The starting design is a nanobody that sits against an acidic patch of helices and loops on a DUF4844 domain-containing protein from Pseudoalteromonas. Every structure and effect on binding described here comes from computation, with nothing measured at the bench.

Target: MYDPLEDIIDQKLDVSDETVRSLISLSKGDLFSDLPGEIPGEKEMLIEHFQTVIDAIIQGIVANPSKLWVFTIIQTALIEIDGEDTETKEHFGDHIEMIMDVLSIESSDGLLGHYL

Starting design: QVQLVESGGGSVQAGGSLRLSCAASGRNFDRLNMAWFRQAPGKERENVAVIWAVNGNTYYAESVKGRFTISRDNAKNTVYLQMNSLKPEDTAVYYCAAQRRYWDYSTGASNFPYWGQGTQVTVSS

This is the structural model for those sequences.
Amino acid sequence: MYDPLEDIIDQKLDVSDETVRSLISLSKGDLFSDLPGEIPGEKEMLIEHFQTVIDAIIQGIVANPSKLWVFTIIQTALIEIDGEDTETKEHFGDHIEMIMDVLSIESSDGLLGHYL
Amino acid sequence: QVQLVESGGGSVQAGGSLRLSCAASGRNFDRLNMAWFRQAPGKERENVAVIWAVNGNTYYAESVKGRFTISRDNAKNTVYLQMNSLKPEDTAVYYCAAQRRYWDYSTGASNFPYWGQGTQVTVSS
Repeated sequence: MYDPLEDIIDQKLDVSDETVRSLISLSKGDLFSDLPGEIPGEKEMLIEHFQTVIDAIIQGIVANPSKLWVFTIIQTALIEIDGEDTETKEHFGDHIEMIMDVLSIESSDGLLGHYL
Repeated sequence: QVQLVESGGGSVQAGGSLRLSCAASGRNFDRLNMAWFRQAPGKERENVAVIWAVNGNTYYAESVKGRFTISRDNAKNTVYLQMNSLKPEDTAVYYCAAQRRYWDYSTGASNFPYWGQGTQVTVSS
């Protein structure tokens, strides 16, 4: 079975105290505020999956400053939302991109495109 | 959801210039990879230029390199294609297209889910 993690080109991430503070600030922000949905529970479900990912990254990024490691964690949430509609996935993807911005990761090497 | 509307097409003599504009609506324009494609009669749609959201870098098809310039204005949610030194073989319908940043550096038409209606560019010899 194909695993898109196999295509990730790993890179060492430059993780500073400011990097960790920025991740924490992101995790405490107004998540999924632009979600237009009137679907009960959808926003809370997305927040739960995103919070699981960003909390794990915050806890481990200093010890694991690796793009591959980060995407191993992100993949777990992408699998959970795979059944959602296109708009829901786009909002989730936008928030994952915010994590990538904080970590100076430009590309998911196809991982996000595979699931989203 | 992204909606794209092109403008600026028309007829011009060979050696002339045109500037195409594409107004985008929808959320998070600054997170979109923006592109221009073109399709001449009887030919497949081909990528002309891309401007990447993540770094602002550009890609150009070899046939237009040095003559065409793609640019974006995130404040106006607009992407442009400046076309100089136009040739009859540039005659085509030009399409604005968009994909989410997470499509990475994909340039094929099948990787762009959002398209404008197209604008005709005709270059006379």

Residues are numbered sequentially along each chain, without an antibody numbering scheme. The binder's CDR1 (Arg27, Asn28, Arg31) meets the target's helical His91, Asp94, Glu97 and Asp101, while Val54 in CDR2 rests on the target's loop at Glu106. CDR3 spans both regions, through Arg100, Arg101, Tyr102, Asp104, Tyr105 and Tyr114. Substitutions are always in the binder, and each design is compared with the best so far, called the parent sequence.

Problem: In CDR3, Arg101 forms a salt bridge with the target's Asp101, Tyr102 lies against its Leu112 and Leu116, and Asp104 and Tyr114 hydrogen-bond to its Ser107 and Glu90, respectively. What do R101E, Y102V, D104N and Y114M do together?

Solution: The design is predicted to bind much worse, with no reliable pose. A glutamate facing the target's Asp101 plausibly turns attraction into repulsion, though any of the substitutions could contribute.

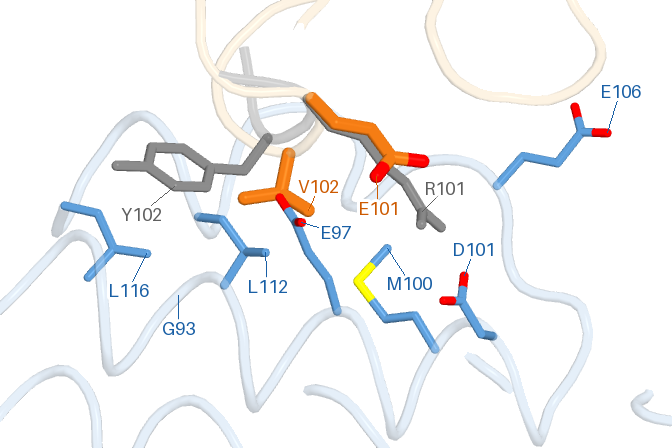
Y102V and R101E laid onto the parent's pose near the target's Glu97, Asp101 and Leu112, with old side chains gray, new ones orange and target residues blue. Only one of the repeated predictions is pictured each time, with dashes for its possible hydrogen bonds; the discussion ignores those that don't recur across predictions.

Problem: Tyr105 hydrogen-bonds to the target's Glu106, while its CDR3 neighbors Gly108 and Pro113 make no lasting contact. How does a design with Y105W, G108E and P113S fare?

Solution: It is predicted to bind better and becomes the parent sequence. Trp105 only grazes the target's Glu106 and Ser107, and the other new residues stay out of contact, although Tyr102 now also touches the target's Gly113. These contacts do not clearly explain the gain.

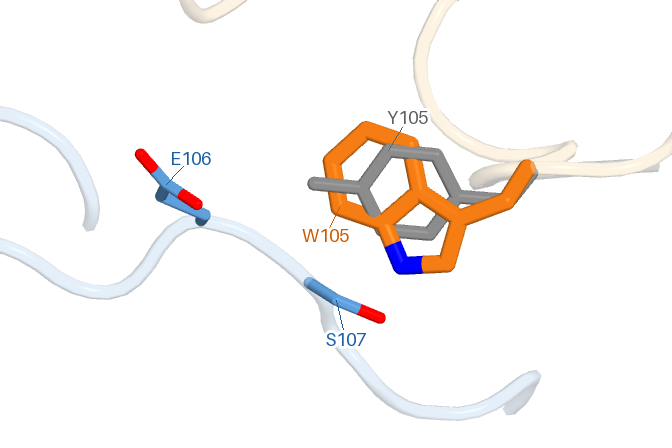
Y105W beside the target's Glu106 and Ser107.

Problem: Arg31 in CDR1 rests against the target's Asp94 and forms a salt bridge with its Glu97. What happens with R31H alone?

Solution: The substitution is predicted to be very harmful. His31 touches and hydrogen-bonds to Glu97, but the salt bridge and the Asp94 contact are gone. In this setting, a shorter, mostly neutral side chain may be a poor replacement for arginine.

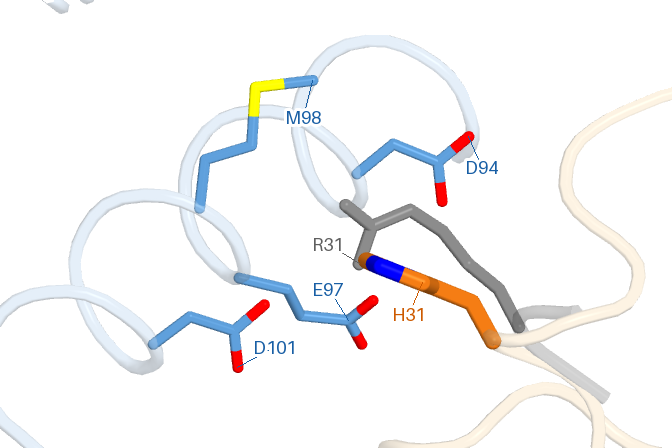
R31H with the target's Asp94, Glu97, Met98 and Asp101.

Problem: Arg100 leans on the target's Glu90, Arg101 pairs with its Asp101, and Asp104 hydrogen-bonds to its Ser107 and Gly110 backbone. What is the effect of R100Y, R101S and D104N?

Solution: Predicted binding is far worse, and no dependable pose emerges. Removing two positive charges from CDR3 probably weakens its attraction to this acidic surface.

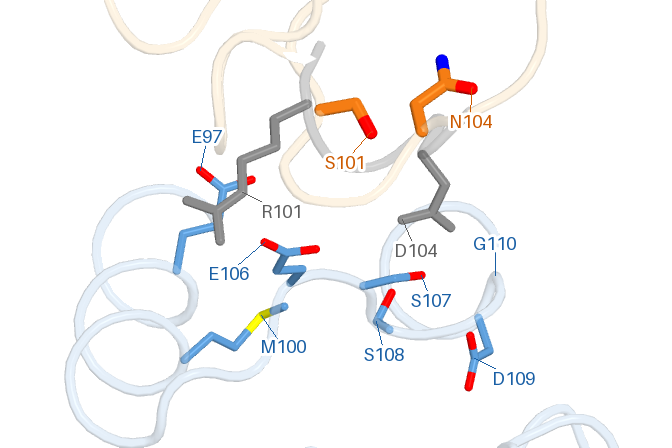
R101S and D104N laid onto the parent's pose near the target's Glu97, Ser107 and Gly110.

Problem: Arg31 pairs with the target's Glu97, Arg100 touches its Glu90, and Tyr102 covers its Leu112, Gly113 and Leu116. Where do R31P, R100N and Y102W lead?

Solution: They are predicted to be very harmful together, leaving the binder's placement uncertain. Proline may distort CDR1, and tryptophan may be too large for the tyrosine's site, but these effects cannot be separated from the lost charges.

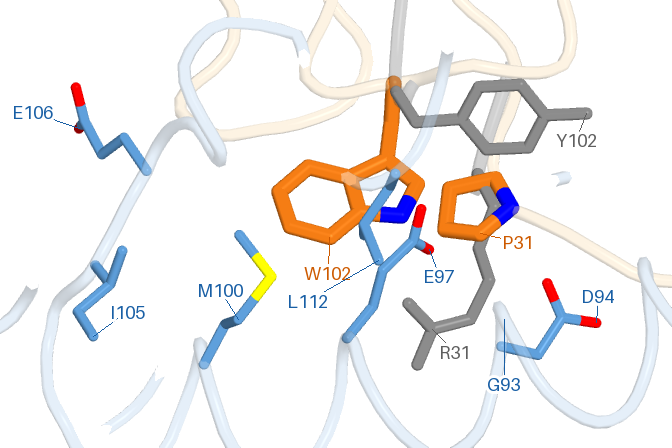
Y102W and R31P laid onto the parent's pose near the target's Asp94, Glu97 and Leu112.

Problem: Arg100 contacts the target's Glu90, Tyr102 its leucine patch, and Asp104 its Ser107 and Gly110. How does CDR3 respond to R100H, Y102T and D104L?

Solution: This design is predicted to bind much worse and has no trustworthy pose. Threonine offers the leucines little surface, and a leucine side chain cannot make the aspartate's hydrogen bonds, so both are plausible causes.

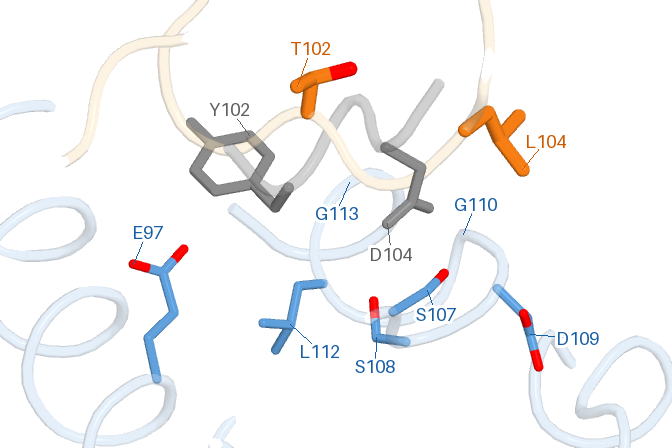
D104L and Y102T laid onto the parent's pose near the target's Ser107, Gly110 and Leu112.

Problem: Arg27 in CDR1 contacts the target's His91 and Asp94, Arg101 its Glu97 and Asp101, and Trp105 brushes its Glu106 and Ser107. What follows from R27S, R101N and W105Y?

Solution: The combination is predicted to be very harmful, with no clear binding position. The starting design holds a pose with Tyr105, so suspicion falls mainly on the arginine replacements, which give up salt bridges.

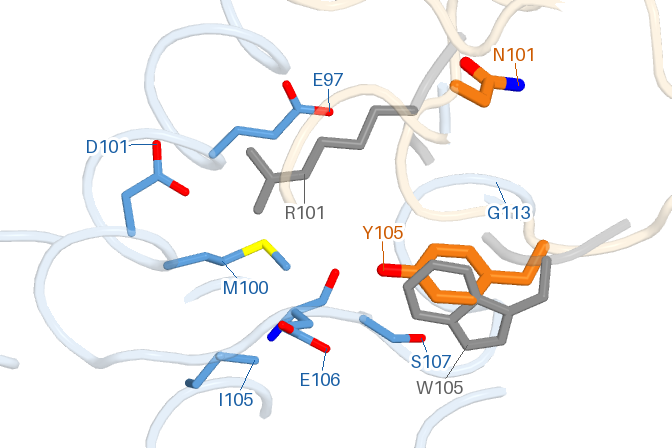
R101N and W105Y laid onto the parent's pose near the target's Glu97, Asp101 and Glu106.

Problem: Arg31 contacts the target's Asp94 and Glu97, Val54 rests on its Glu106, and Trp103 and Ala109 in CDR3 have no steady partner. What comes of R31H, V54A, W103Y and A109E?

Solution: The set is predicted to be helpful, and all four substitutions enter the parent sequence. His31 touches the target's Asp94 and hydrogen-bonds to its Glu97, while Asn28 gains packing on Asp94. Ala54 stays against the target's Glu106, and neighboring Asn55 now hydrogen-bonds there, perhaps because alanine leaves more room. Tyr103 and Glu109 make no lasting contact, and Asp104 loses its bond to the target's Gly110.

Since R31H alone is predicted to be very harmful, its companions apparently offset the cost or change its surroundings. Which of them matters is unresolved.

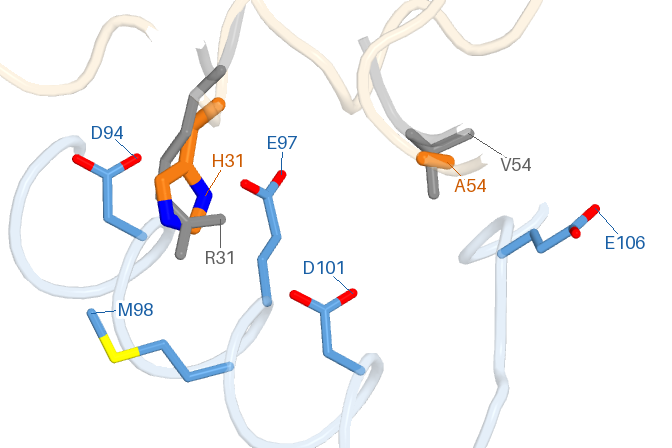
R31H and V54A with the target's Asp94, Glu97 and Glu106.

Problem: Arg27 forms salt bridges with the target's Asp34 and Asp94 and hydrogen-bonds to its His91. What does R27W do by itself?

Solution: With tryptophan here the design is predicted to bind better, and it becomes the parent sequence. Trp27 lies across the target's Glu90, His91 and Asp94. His31 trades packing on Asp94 for a hydrogen bond and settles against the target's Glu97 and Met98, while Arg100 loses a salt bridge to Asp94. A broad ring on the helix seems to be worth more here than flexible, exposed charge pairs.

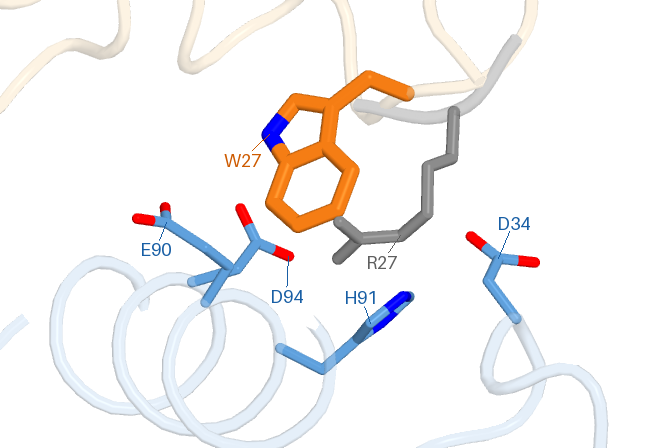
R27W with the target's Asp34, Glu90, His91 and Asp94.

Problem: Arg100 now forms a salt bridge with the target's Glu90, Tyr102 hydrogen-bonds to that glutamate while covering the leucines, and Asp104 bonds to the target's Ser107. What about R100K, Y102I and D104G?

Solution: Binding is predicted to be far worse, and the pose is uncertain. Lysine keeps the charge and isoleucine is hydrophobic, but the loop loses a flat ring and polar groups, and glycine may loosen it.

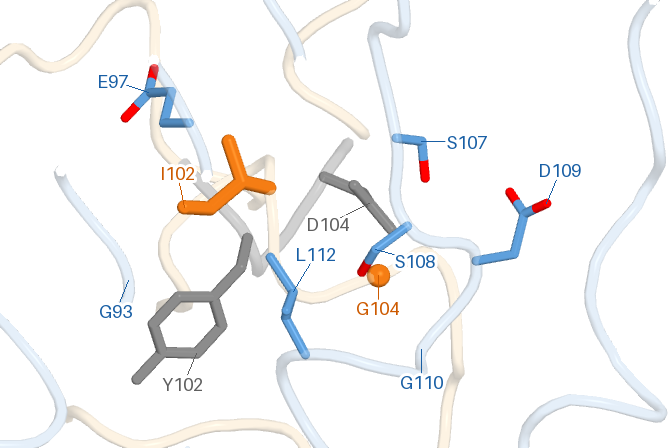
Y102I and D104G near the target's Glu97, Ser107 and Leu112.

Problem: His31 hydrogen-bonds to the target's Asp94 and Asp101, Arg101 pairs with that same Asp101, and Tyr102 spans the target's Glu90 and leucines. How do H31P, R101Y and Y102K affect binding?

Solution: They are predicted to be very harmful, and the binder finds no convincing placement. The design gives up its partners for the target's Asp101 and puts a charge by the leucines, either of which could be costly.

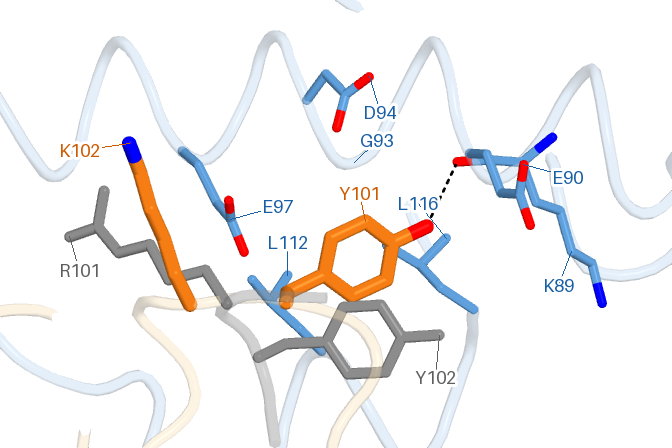
R101Y and Y102K near the target's Glu90, Glu97, Leu112 and Leu116.

Problem: Asn55 in CDR2 hydrogen-bonds to the target's Glu106, Tyr102 to its Glu90, and Asp104 to its Ser107. What changes with N55M, Y102F and D104T?

Solution: Much worse binding is predicted, with no reliable pose. Phenylalanine keeps the ring but lacks the hydroxyl, and methionine is a poor partner for glutamate. Lost hydrogen bonds are a likely cause, though the hydroxyl's own share is unknown.

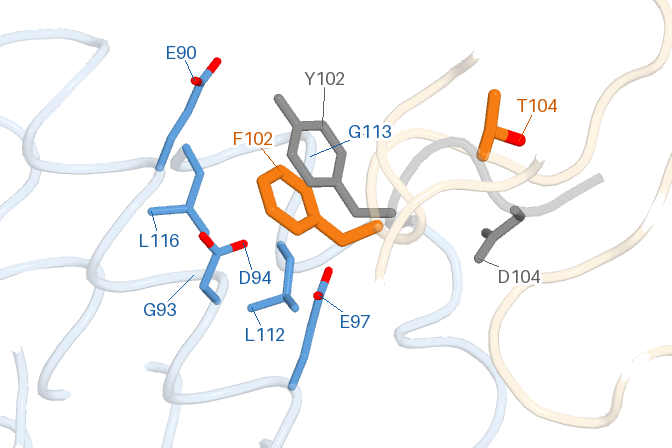
Y102F and D104T near the target's Glu90, Leu112 and Leu116.

Problem: In CDR1, Trp27 covers the target's Glu90, His91 and Asp94, Asn28 bonds to its Asp94, His31 bonds to its Asp94 and Asp101, and Leu32 has no steady contact. What results from W27R, N28F, H31R and L32Y?

Solution: The design is predicted to bind worse. Arg27 pairs with the target's Asp34, Phe28 takes over the tryptophan's patch, and Tyr32 skims the target's Glu90. Arg31 forms salt bridges with the target's Asp94, Glu97 and Asp101, but Arg100 loses its salt bridge to Glu90, and Tyr102 loses contact with that residue. The new charge pairs apparently fail to repay this disturbance of CDR3.

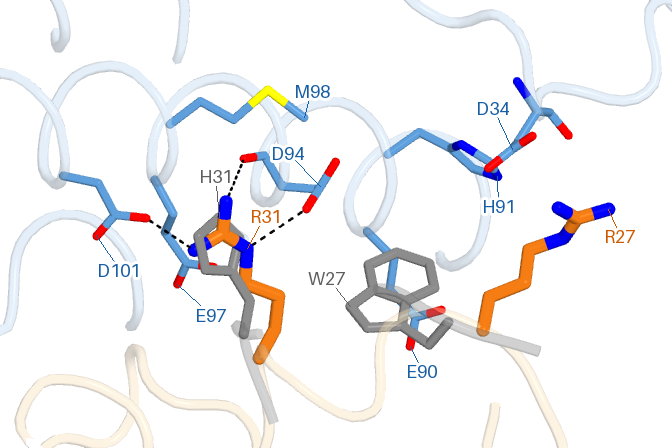
H31R and W27R with the target's Asp34, Asp94, Glu97 and Asp101.

Problem: Trp27 and His31 line the target's helix around Asp94, Ala54 touches its Glu106, and Arg101 bonds to its Asp101 and Ile105 backbone. What is the outcome of W27M, H31L, A54P and R101T?

Solution: Together they are predicted to be very harmful, and no firm pose is found. Leucine and threonine probably cannot replace the bonds to the target's Asp101, although changes in all three CDRs make the cause hard to place.

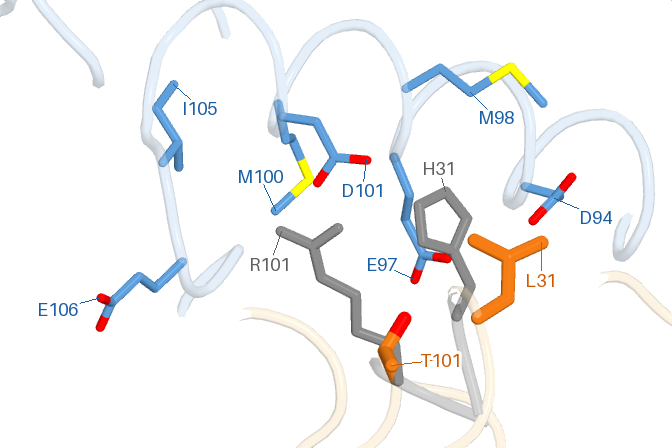
H31L and R101T laid onto the parent's pose near the target's Asp94, Glu97 and Asp101.

Problem: Asn28 hydrogen-bonds to the target's Asp94, Tyr102 sits between its Glu90 and leucines, and Asp104 bonds to its Ser107. How do N28H, Y102E and D104G perform?

Solution: The design is predicted to bind far worse, without a dependable pose. Glu102 would put a negative charge among the target's leucines and glutamates, a likely mismatch that the other substitutions may compound.

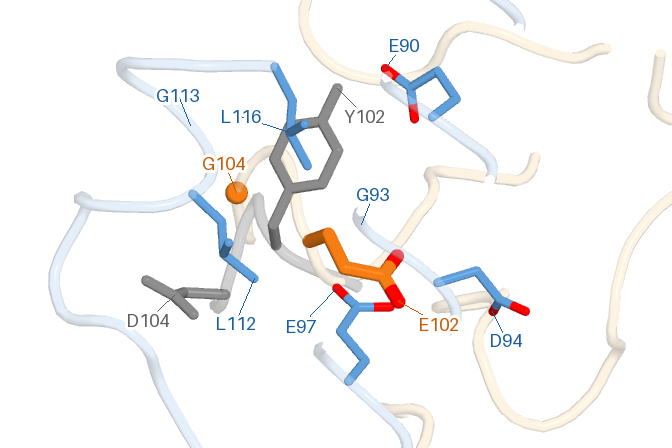
Y102E and D104G laid onto the parent's pose near the target's Glu90, Glu97 and Leu112.

The best design overall is the one completed by R27W, which also carries R31H, V54A, W103Y, Y105W, G108E, A109E and P113S. It is predicted to bind much better than the starting design, with a confidently modelled interface.

Final design: QVQLVESGGGSVQAGGSLRLSCAASGWNFDHLNMAWFRQAPGKERENVAVIWAANGNTYYAESVKGRFTISRDNAKNTVYLQMNSLKPEDTAVYYCAAQRRYYDWSTEESNFSYWGQGTQVTVSS

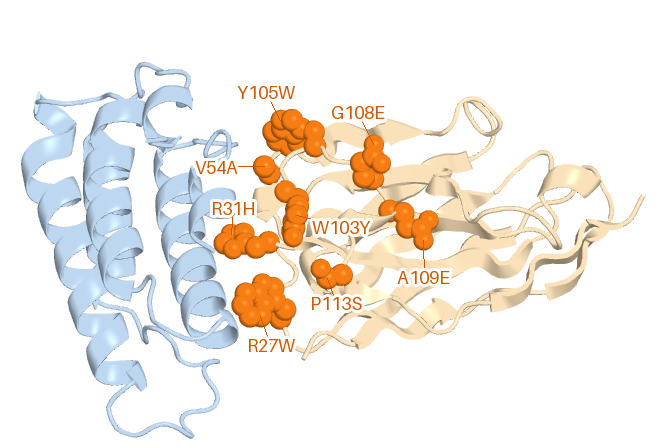
The whole final complex, with the target pale blue, the binder pale orange and side chains that differ from the start as orange spheres.

For this target, the predictions favor keeping the core of CDR3: Arg100 at the target's Glu90, Arg101 at its Asp101, Tyr102 between its Glu90 and leucines, and Asp104 at its Ser107. Every design altering these is predicted to bind far worse, though none tests a position alone.

In CDR1, they favor a large aromatic at position 27, the only gain traced to a single substitution, with hydrogen-bonding side chains at 28 and 31 facing the target's acidic helix. His31 is favored only in combination with other changes. Around the target's Glu106, the best design offers a small Ala54, a polar Asn55 and an aromatic Trp105, whose separate contributions are unknown.

The predictions argue against acidic or small replacements for Arg101 and Tyr102, against proline at position 31, and against assuming that more arginine always suits an acidic target.